The target is an antitoxin Xre/MbcA/ParS-like toxin-binding domain-containing protein from Bacteroidota.

Target sequence: MSAIDIPPKISDSQVINYVRSERLGRKQVRQFKEITRSTDKVISVWFNVSEKTFQNYRSSNGKLSINFKEKLVLLISLYKQGEKVFGSKQAFIDWLEKPNFHFDQKKPVDFFNTISGIRYIEDRLTGMEYGDNG

Starting minibinder sequence: MSVEEVKKKIRHILAPKYGSGPGELDLSPEKEEKLKKLLKELKRLEKEGSPEEKKAAERRIEFLLRHYGEAKQIKEALQ

Structure prediction before any mutation:
């Protein structure tokens, strides 16, 4: 991704700014797919769109929906945080795919279908990073 | 080594194991030895560090015991 400079732990105001800008298009969708190392089928489930819709977003100049852009920004931000916390992208990806005792044996990636789920995983990563939840 | 570098290195070993369940952490012998040395250094900083280092180390030890304290590798090093 060139350089959409989306920070880890992105604030709500920053998300709004990215969603309102014209900086999110098919290039960012393709780069996100590359970052996650996942399939169109799996990613489309995260975004609550058909696989065909995701493929179109990845390949055409059509406008991304506002809801799609919002989740795209949040997930890009989450992957940057995960890499930082785990020390590598692959370590974070591996953790996302394993059933997790703290998540009632669900995989952390299963929380990606809602915004609140993504923020919940973010809160867990923040706790692992700092550990100072007094 | 700074307390922040010690904390980061411990995190890189332990974060992948967050949610693996109770009991011993499944770590390679190399990672177990590295973790042991890092936990010893964290204890040293708690005892011998600057006031700020002592505080940071104490908070990190508390976190590790809370989230990983059922693991032998953590109990033996930090309790």
């Amino acid at each position: 991704m060139s350089a959409i400079d989306i920070p880890p732990k992105i604030s709500d105001s920053q998300v709004i700014n990215y969603v309102r800008s014209e900086r999110l298009g098919r290039k960012q969708v393709r780069q996100f797919k590359e970052i996650t190392r996942s399939t169109d089928k799996v990613i489309s489930v995260w975004f609550n769109v058909s696989e065909k819709t995701f493929q179109n977003y990845r390949s055409s100049n059509g406008k991304l929906s506002i809801n799609f852009k919002e989740k795209l920004v949040l997930l890009i931000s989450l992957y940057k945080q995960g890499e930082k916390v785990f020390g590598s992208k692959q370590a974070f990806i591996d953790w996302l795919e394993k059933p997790n005792f703290h998540f009632d044996q669900k995989k952390p990636v299963d929380f990606f279908n809602t915004i609140s789920g993504i923020r919940y995983i973010e809160d867990r990563l923040t706790g692992m990073e700092y550990g100072d939840n007094g | 080594m700074s307390v922040e570098e010690v904390k980061k290195k411990i995190r890189h070993i332990l974060a992948p194991k967050y949610g693996s369940g109770p009991g011993e952490l499944d770590l390679s012998p190399e990672k177990e030895e590295k973790l042991k040395k890092l936990l010893k250094e964290l204890k040293r900083l708690e005892k011998e560090g600057s006031p700020e280092e002592k505080k940071a180390a104490e908070r990190r030890i508390e976190f590790l015991l809370r989230h990983y304290g059922e693991a032998k590798q953590i109990k033996e090093a930090l309790q």

Every structure and outcome here is a computed prediction, and none comes from a measurement.

## Mutant 1: Gly19

Changing the binder's glycine 19 to tryptophan sharply reduces predicted binding relative to the starting design, which remains the current lead. Gly19 sits in a loop and forms a backbone-to-backbone hydrogen bond with target Phe101. The mutant cannot be placed reliably on the target, perhaps because the loop has no room for an indole ring.

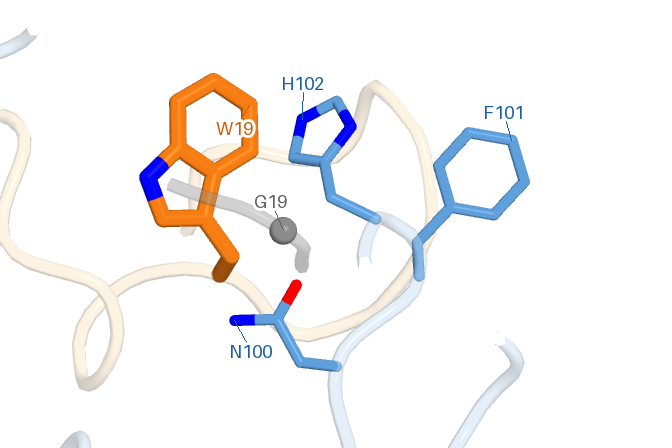
Glycine 19 (gray) to tryptophan (orange), overlaid on the lead's pose beside target Asn100, Phe101 and His102 (blue). Dashes in these pictures mark polar contacts in a single prediction; the text follows the consensus of the predictions, so the two can differ.

## Mutant 2: Ser2 and Gly19

With serine 2 to aspartate and glycine 19 to aspartate, the binder scores far below the current lead. Loop residue Ser2 has no stable contact to lose, so suspicion falls on Gly19 and its bond to target Phe101. The mutant's placement is uncertain, and the two effects cannot be separated.

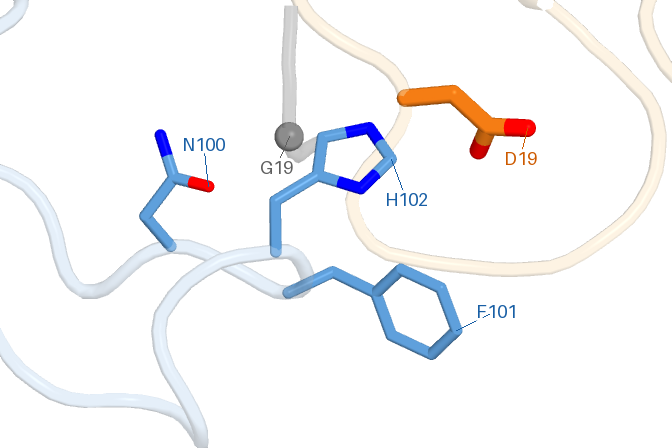
Glycine 19 to aspartate, overlaid on the lead's pose near target Asn100, Phe101 and His102.

## Mutant 3: Arg60

Predicted binding is greatly reduced by arginine 60 to asparagine. From the binder's third helix, Arg60 hydrogen-bonds to the backbone of target Met128 and Glu129. Asparagine is probably too short to span that gap, and no dependable complex emerges.

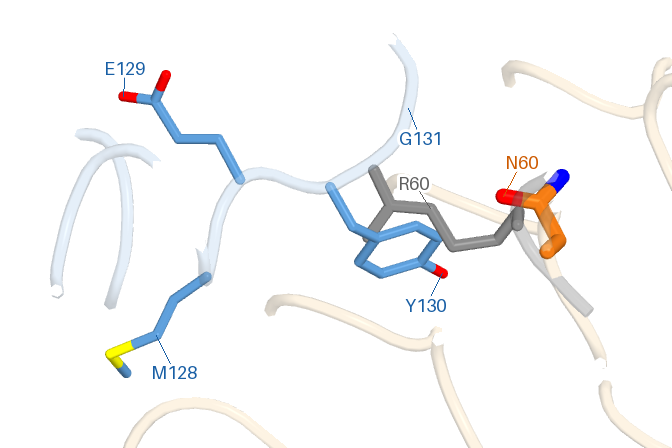
Arginine 60 to asparagine, with target Met128 through Gly131.

## Mutant 4: Ala15

Alanine 15 to leucine scores far below the current lead. Ala15, in the binder's first helix, rests against target Phe86. Leucine is also hydrophobic, yet the mutant has no well-defined binding mode, suggesting a tight fit that suits a methyl group.

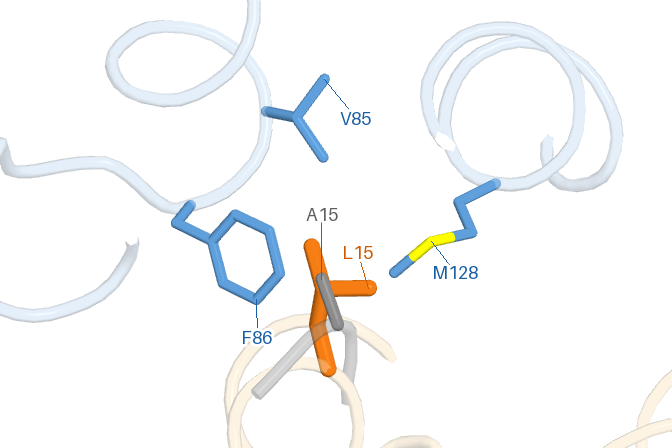
Alanine 15 to leucine, with target Val85, Phe86 and Met128.

## Mutant 5: Gly19 and Gly21

Together, glycine 19 to phenylalanine and glycine 21 to asparagine strongly reduce predicted binding. In the lead's loop, Gly19 bonds to target Phe101 while Gly21 only grazes it. The mutant docks unreliably, possibly because the loop needs backbone angles that come most easily to glycine.

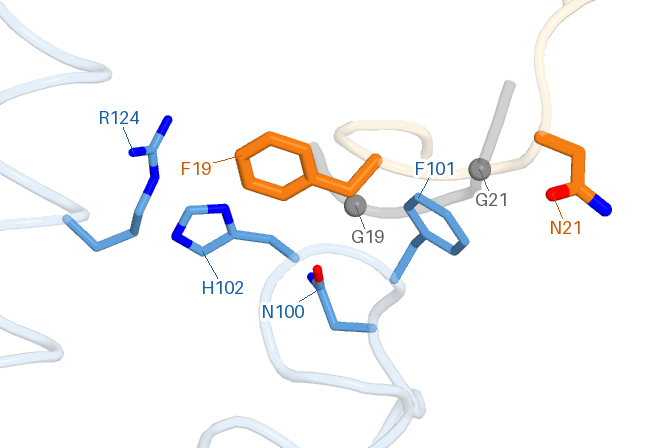
Glycine 19 to phenylalanine and glycine 21 to asparagine, with target Asn100, Phe101, His102 and Arg124.

## Mutant 6: Arg11 and Tyr18

The pairing of arginine 11 to histidine with tyrosine 18 to threonine scores far below the current lead. Binder Arg11, in the first helix, hydrogen-bonds to the backbone of target Lys84 and Val85. Binder Tyr18, in the loop, lies against target His102 and Met128, and its backbone bonds to target Trp95 and Asn100. Either shorter side chain could leave a gap, but there is no trustworthy complex to inspect.

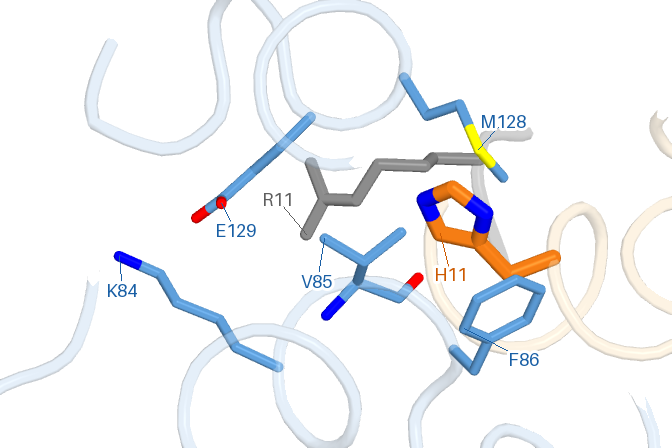
Arginine 11 to histidine, with target Lys84, Val85, Phe86, Met128 and Glu129.

## Mutant 7: Pro16 and Arg60

Proline 16 to alanine plus arginine 60 to asparagine leaves predicted binding much reduced. In the lead, first-helix Pro16 touches target Phe86 and Arg60 reaches the target backbone, whereas the mutant's contacts are unresolved. Asn60 is already very costly alone, so this says little about Ala16.

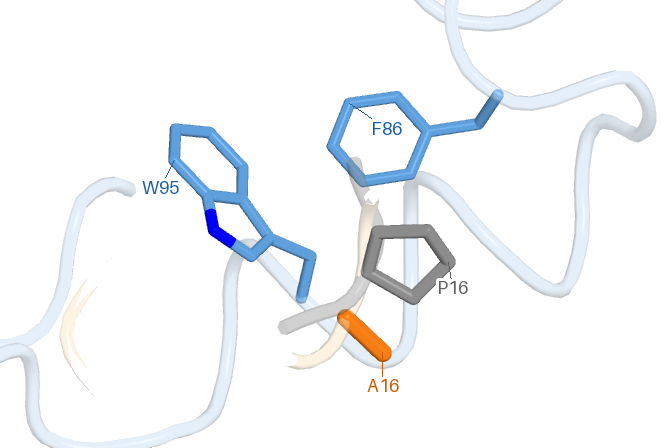
Proline 16 to alanine, overlaid on the lead's pose near target Phe86 and Trp95.

## Mutant 8: Pro16 and Gly19

A binder carrying proline 16 to valine and glycine 19 to asparagine scores far below the current lead. The original residues meet target Phe86 and Phe101, respectively, and the mutant finds no convincing position. Both substitutions alter backbone preferences, which may distort the passage from helix to loop.

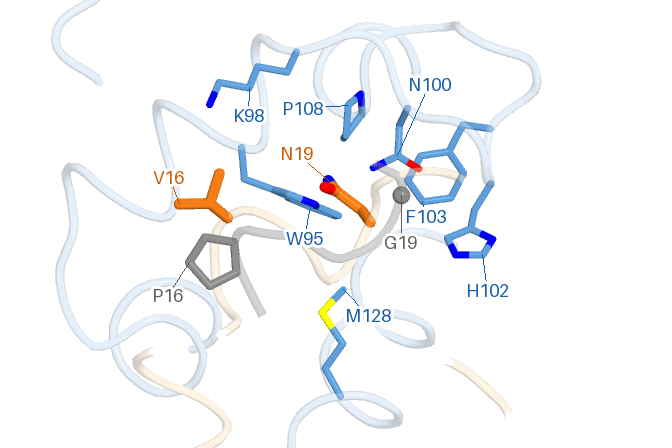
Proline 16 to valine and glycine 19 to asparagine, overlaid on the lead's pose near target Trp95, Lys98, Asn100 and His102.

## Mutant 9: Gly19

Glycine 19 to methionine greatly reduces predicted binding. The complex becomes too uncertain to trace the bond to target Phe101. Since a flexible side chain fares poorly, as rigid tryptophan does, this position probably needs glycine's small size or backbone freedom.

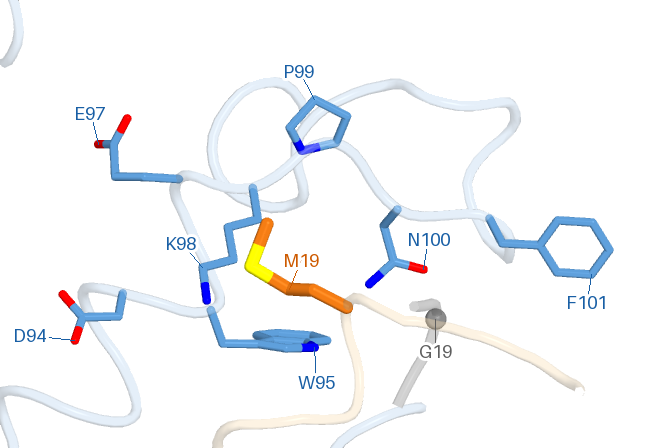
Glycine 19 to methionine, overlaid on the lead's pose near target Trp95, Lys98, Asn100 and Phe101.

## Mutant 10: Gly21

Glycine 21 to proline improves predicted binding, and this mutant becomes the current lead. Either residue only brushes target Phe101, so the contacts do not explain the gain. Proline may stiffen the binder's loop in a useful shape.

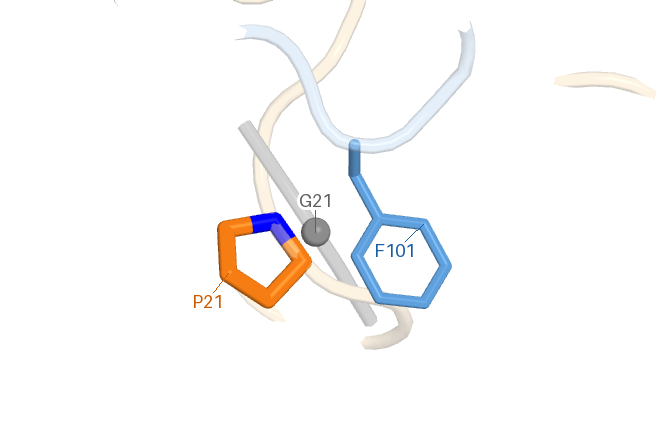
Glycine 21 to proline, with target Phe101.

## Mutant 11: Pro16

On the Pro21 background, proline 16 to valine scores far below the current lead. Valine keeps the contact with target Phe86, but binder Arg60 trades its hydrogen bonds to the backbone of target Met128 and Glu129 for a salt bridge with target Asp132. Proline may therefore help set how the whole binder sits.

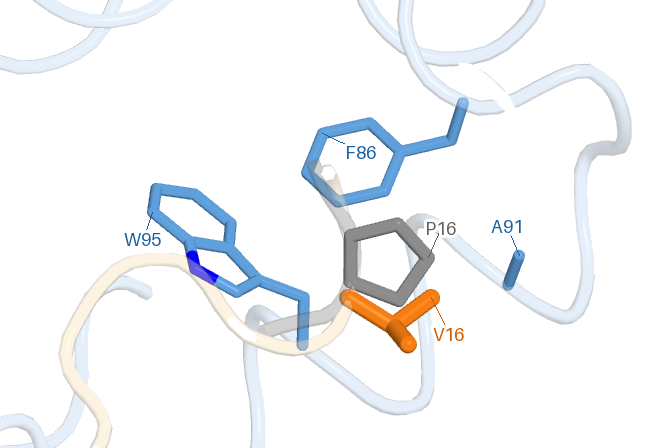
Proline 16 to valine, with target Phe86, Ala91 and Trp95.

## Mutant 12: Pro16

Predicted binding is sharply reduced when proline 16 changes to methionine. The proline ring lies against target Phe86, while the methionine mutant has no reliable placement. As with valine, hydrophobicity seems unable to replace proline's compact, constrained shape.

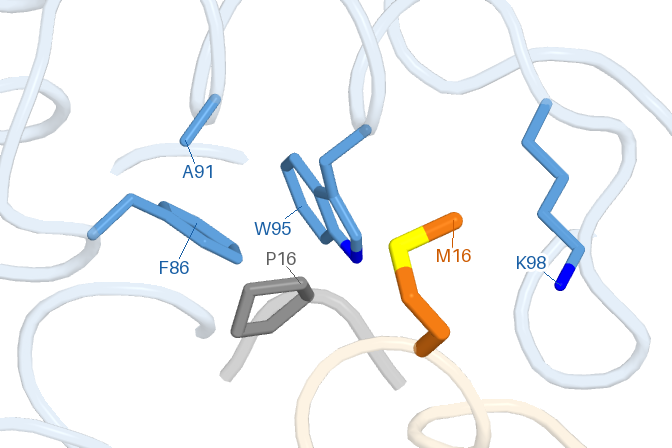
Proline 16 to methionine, with target Phe86, Ala91, Trp95 and Lys98.

## Mutant 13: Phe63

Phenylalanine 63 to aspartate scores below the current lead. From the binder's third helix, Phe63 covers target Gly127, Met128 and Gly131. Aspartate makes no lasting contact, and binder Arg60 also loses its bonds to target Met128 and Glu129. A small charged group is probably a poor match for this glycine-rich patch, where a flat ring can lie close.

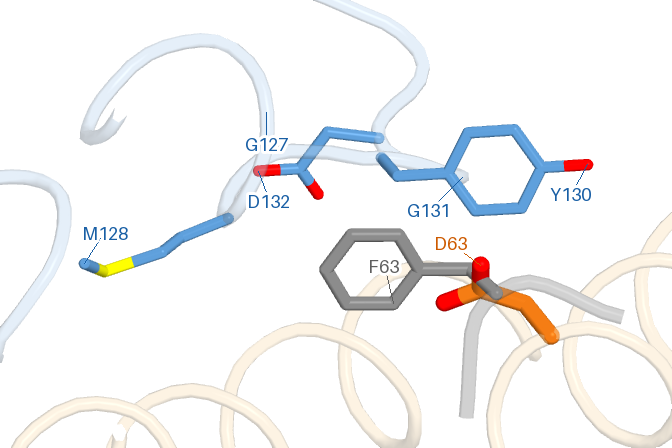
Phenylalanine 63 to aspartate, with target Gly127, Met128, Gly131 and Asp132.

## Mutant 14: Tyr18 and Gly19

Combining tyrosine 18 to tryptophan with glycine 19 to phenylalanine reduces predicted binding by a wide margin. In this lead, Tyr18 has its earlier contacts plus a hydrogen bond to target Arg124, and Gly19 still bonds to target Phe101. The mutant yields no credible complex. Losing glycine could account for that, leaving the effect of Trp18 unknown.

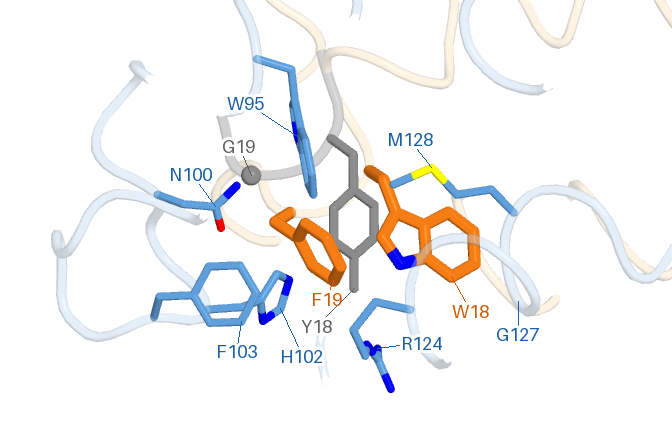
Tyrosine 18 to tryptophan and glycine 19 to phenylalanine, with target Trp95, Asn100, His102, Arg124 and Met128.

## Mutant 15: Ser20 and Phe63

With serine 20 to asparagine and phenylalanine 63 to tyrosine, the binder scores above the current lead, and both substitutions carry forward. Loop position 20 still only skims target Phe101, and Tyr63 keeps the ring's contacts with target Gly127, Met128 and Gly131. These contacts offer no clear explanation, and neither substitution can be credited alone.

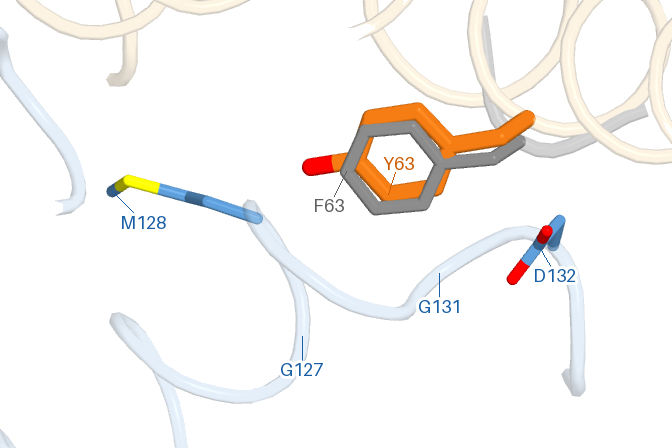
Phenylalanine 63 to tyrosine, with target Gly127, Met128, Gly131 and Asp132.

## Mutant 16: Lys7

Predicted binding is improved by lysine 7 to tryptophan, which joins the current lead. Lys7, in the binder's first helix, has no consistent partner. Tryptophan hydrogen-bonds to the backbone of target Met128 and Glu129 and leans on target Tyr130 and Gly131. Binder Arg60 loses its backbone bond to target Met128 and gains one to Tyr130, while binder Arg66 and His67 now reach target Asn133. The indole likely helps by offering both a broad surface and a hydrogen-bond donor.

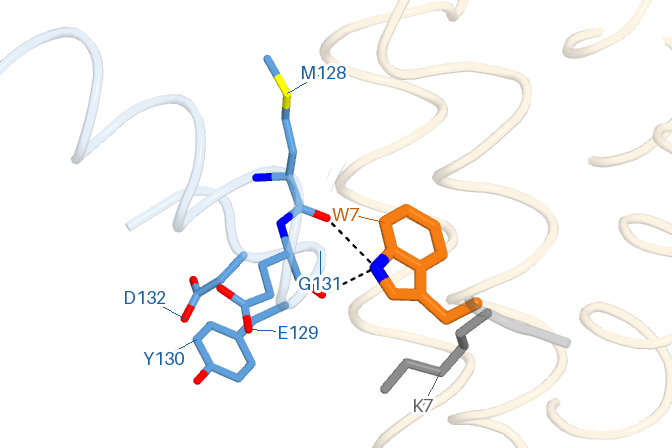
Lysine 7 to tryptophan, with target Met128 through Asp132.

## Mutant 17: Arg66

Arginine 66 to glutamine leaves predicted binding essentially unchanged, and the current lead keeps arginine. Both side chains extend from the binder's third helix to touch target Asn133, so the positive charge appears dispensable.

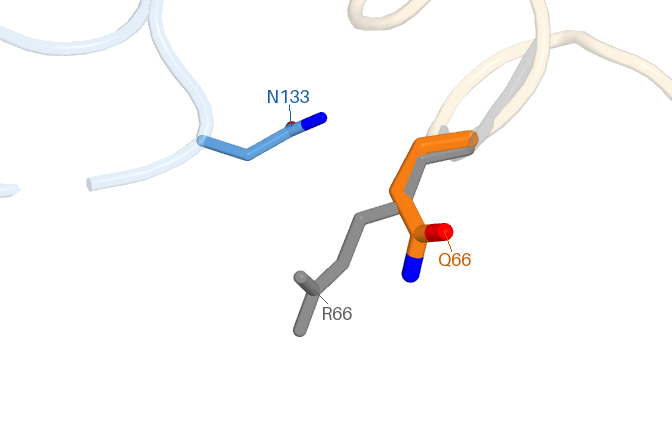
Arginine 66 to glutamine, with target Asn133.

## The resulting design

The best design is mutant 16, which carries Trp7, Asn20, Pro21 and Tyr63. It scores far above the start, and its interface is predicted with confidence.

Final sequence: MSVEEVWKKIRHILAPKYGNPPGELDLSPEKEEKLKKLLKELKRLEKEGSPEEKKAAERRIEYLLRHYGEAKQIKEALQ

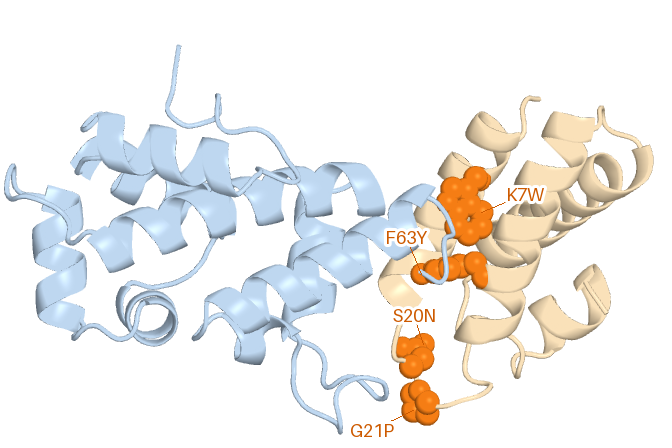
The final complex, with the target pale blue, the binder pale orange and the side chains that differ from the start as orange spheres.

## What the predictions favor

In the binder's first helix, the predictions favor tryptophan at position 7, reaching target Met128 through Gly131, and compact Ala15 and Pro16 against target Phe86. The larger hydrophobic residues tried at 15 and 16 are best avoided. Binder Arg11 supplies a long hydrogen-bond donor to the target backbone, though it is never varied alone.

In the loop, they favor Gly19 for its backbone pairing with target Phe101, since every mutant replacing it scores far lower. Proline is preferred to glycine at 21. Binder Tyr18 provides an aromatic contact with target His102 and Met128, although its separate contribution is untested.

In the third helix, they favor arginine's reach at 60 and an aromatic ring at 63 over target Gly127, Met128 and Gly131, while 66 accepts arginine or glutamine. Shortening position 60 to asparagine or putting aspartate at 63 is expected to weaken binding.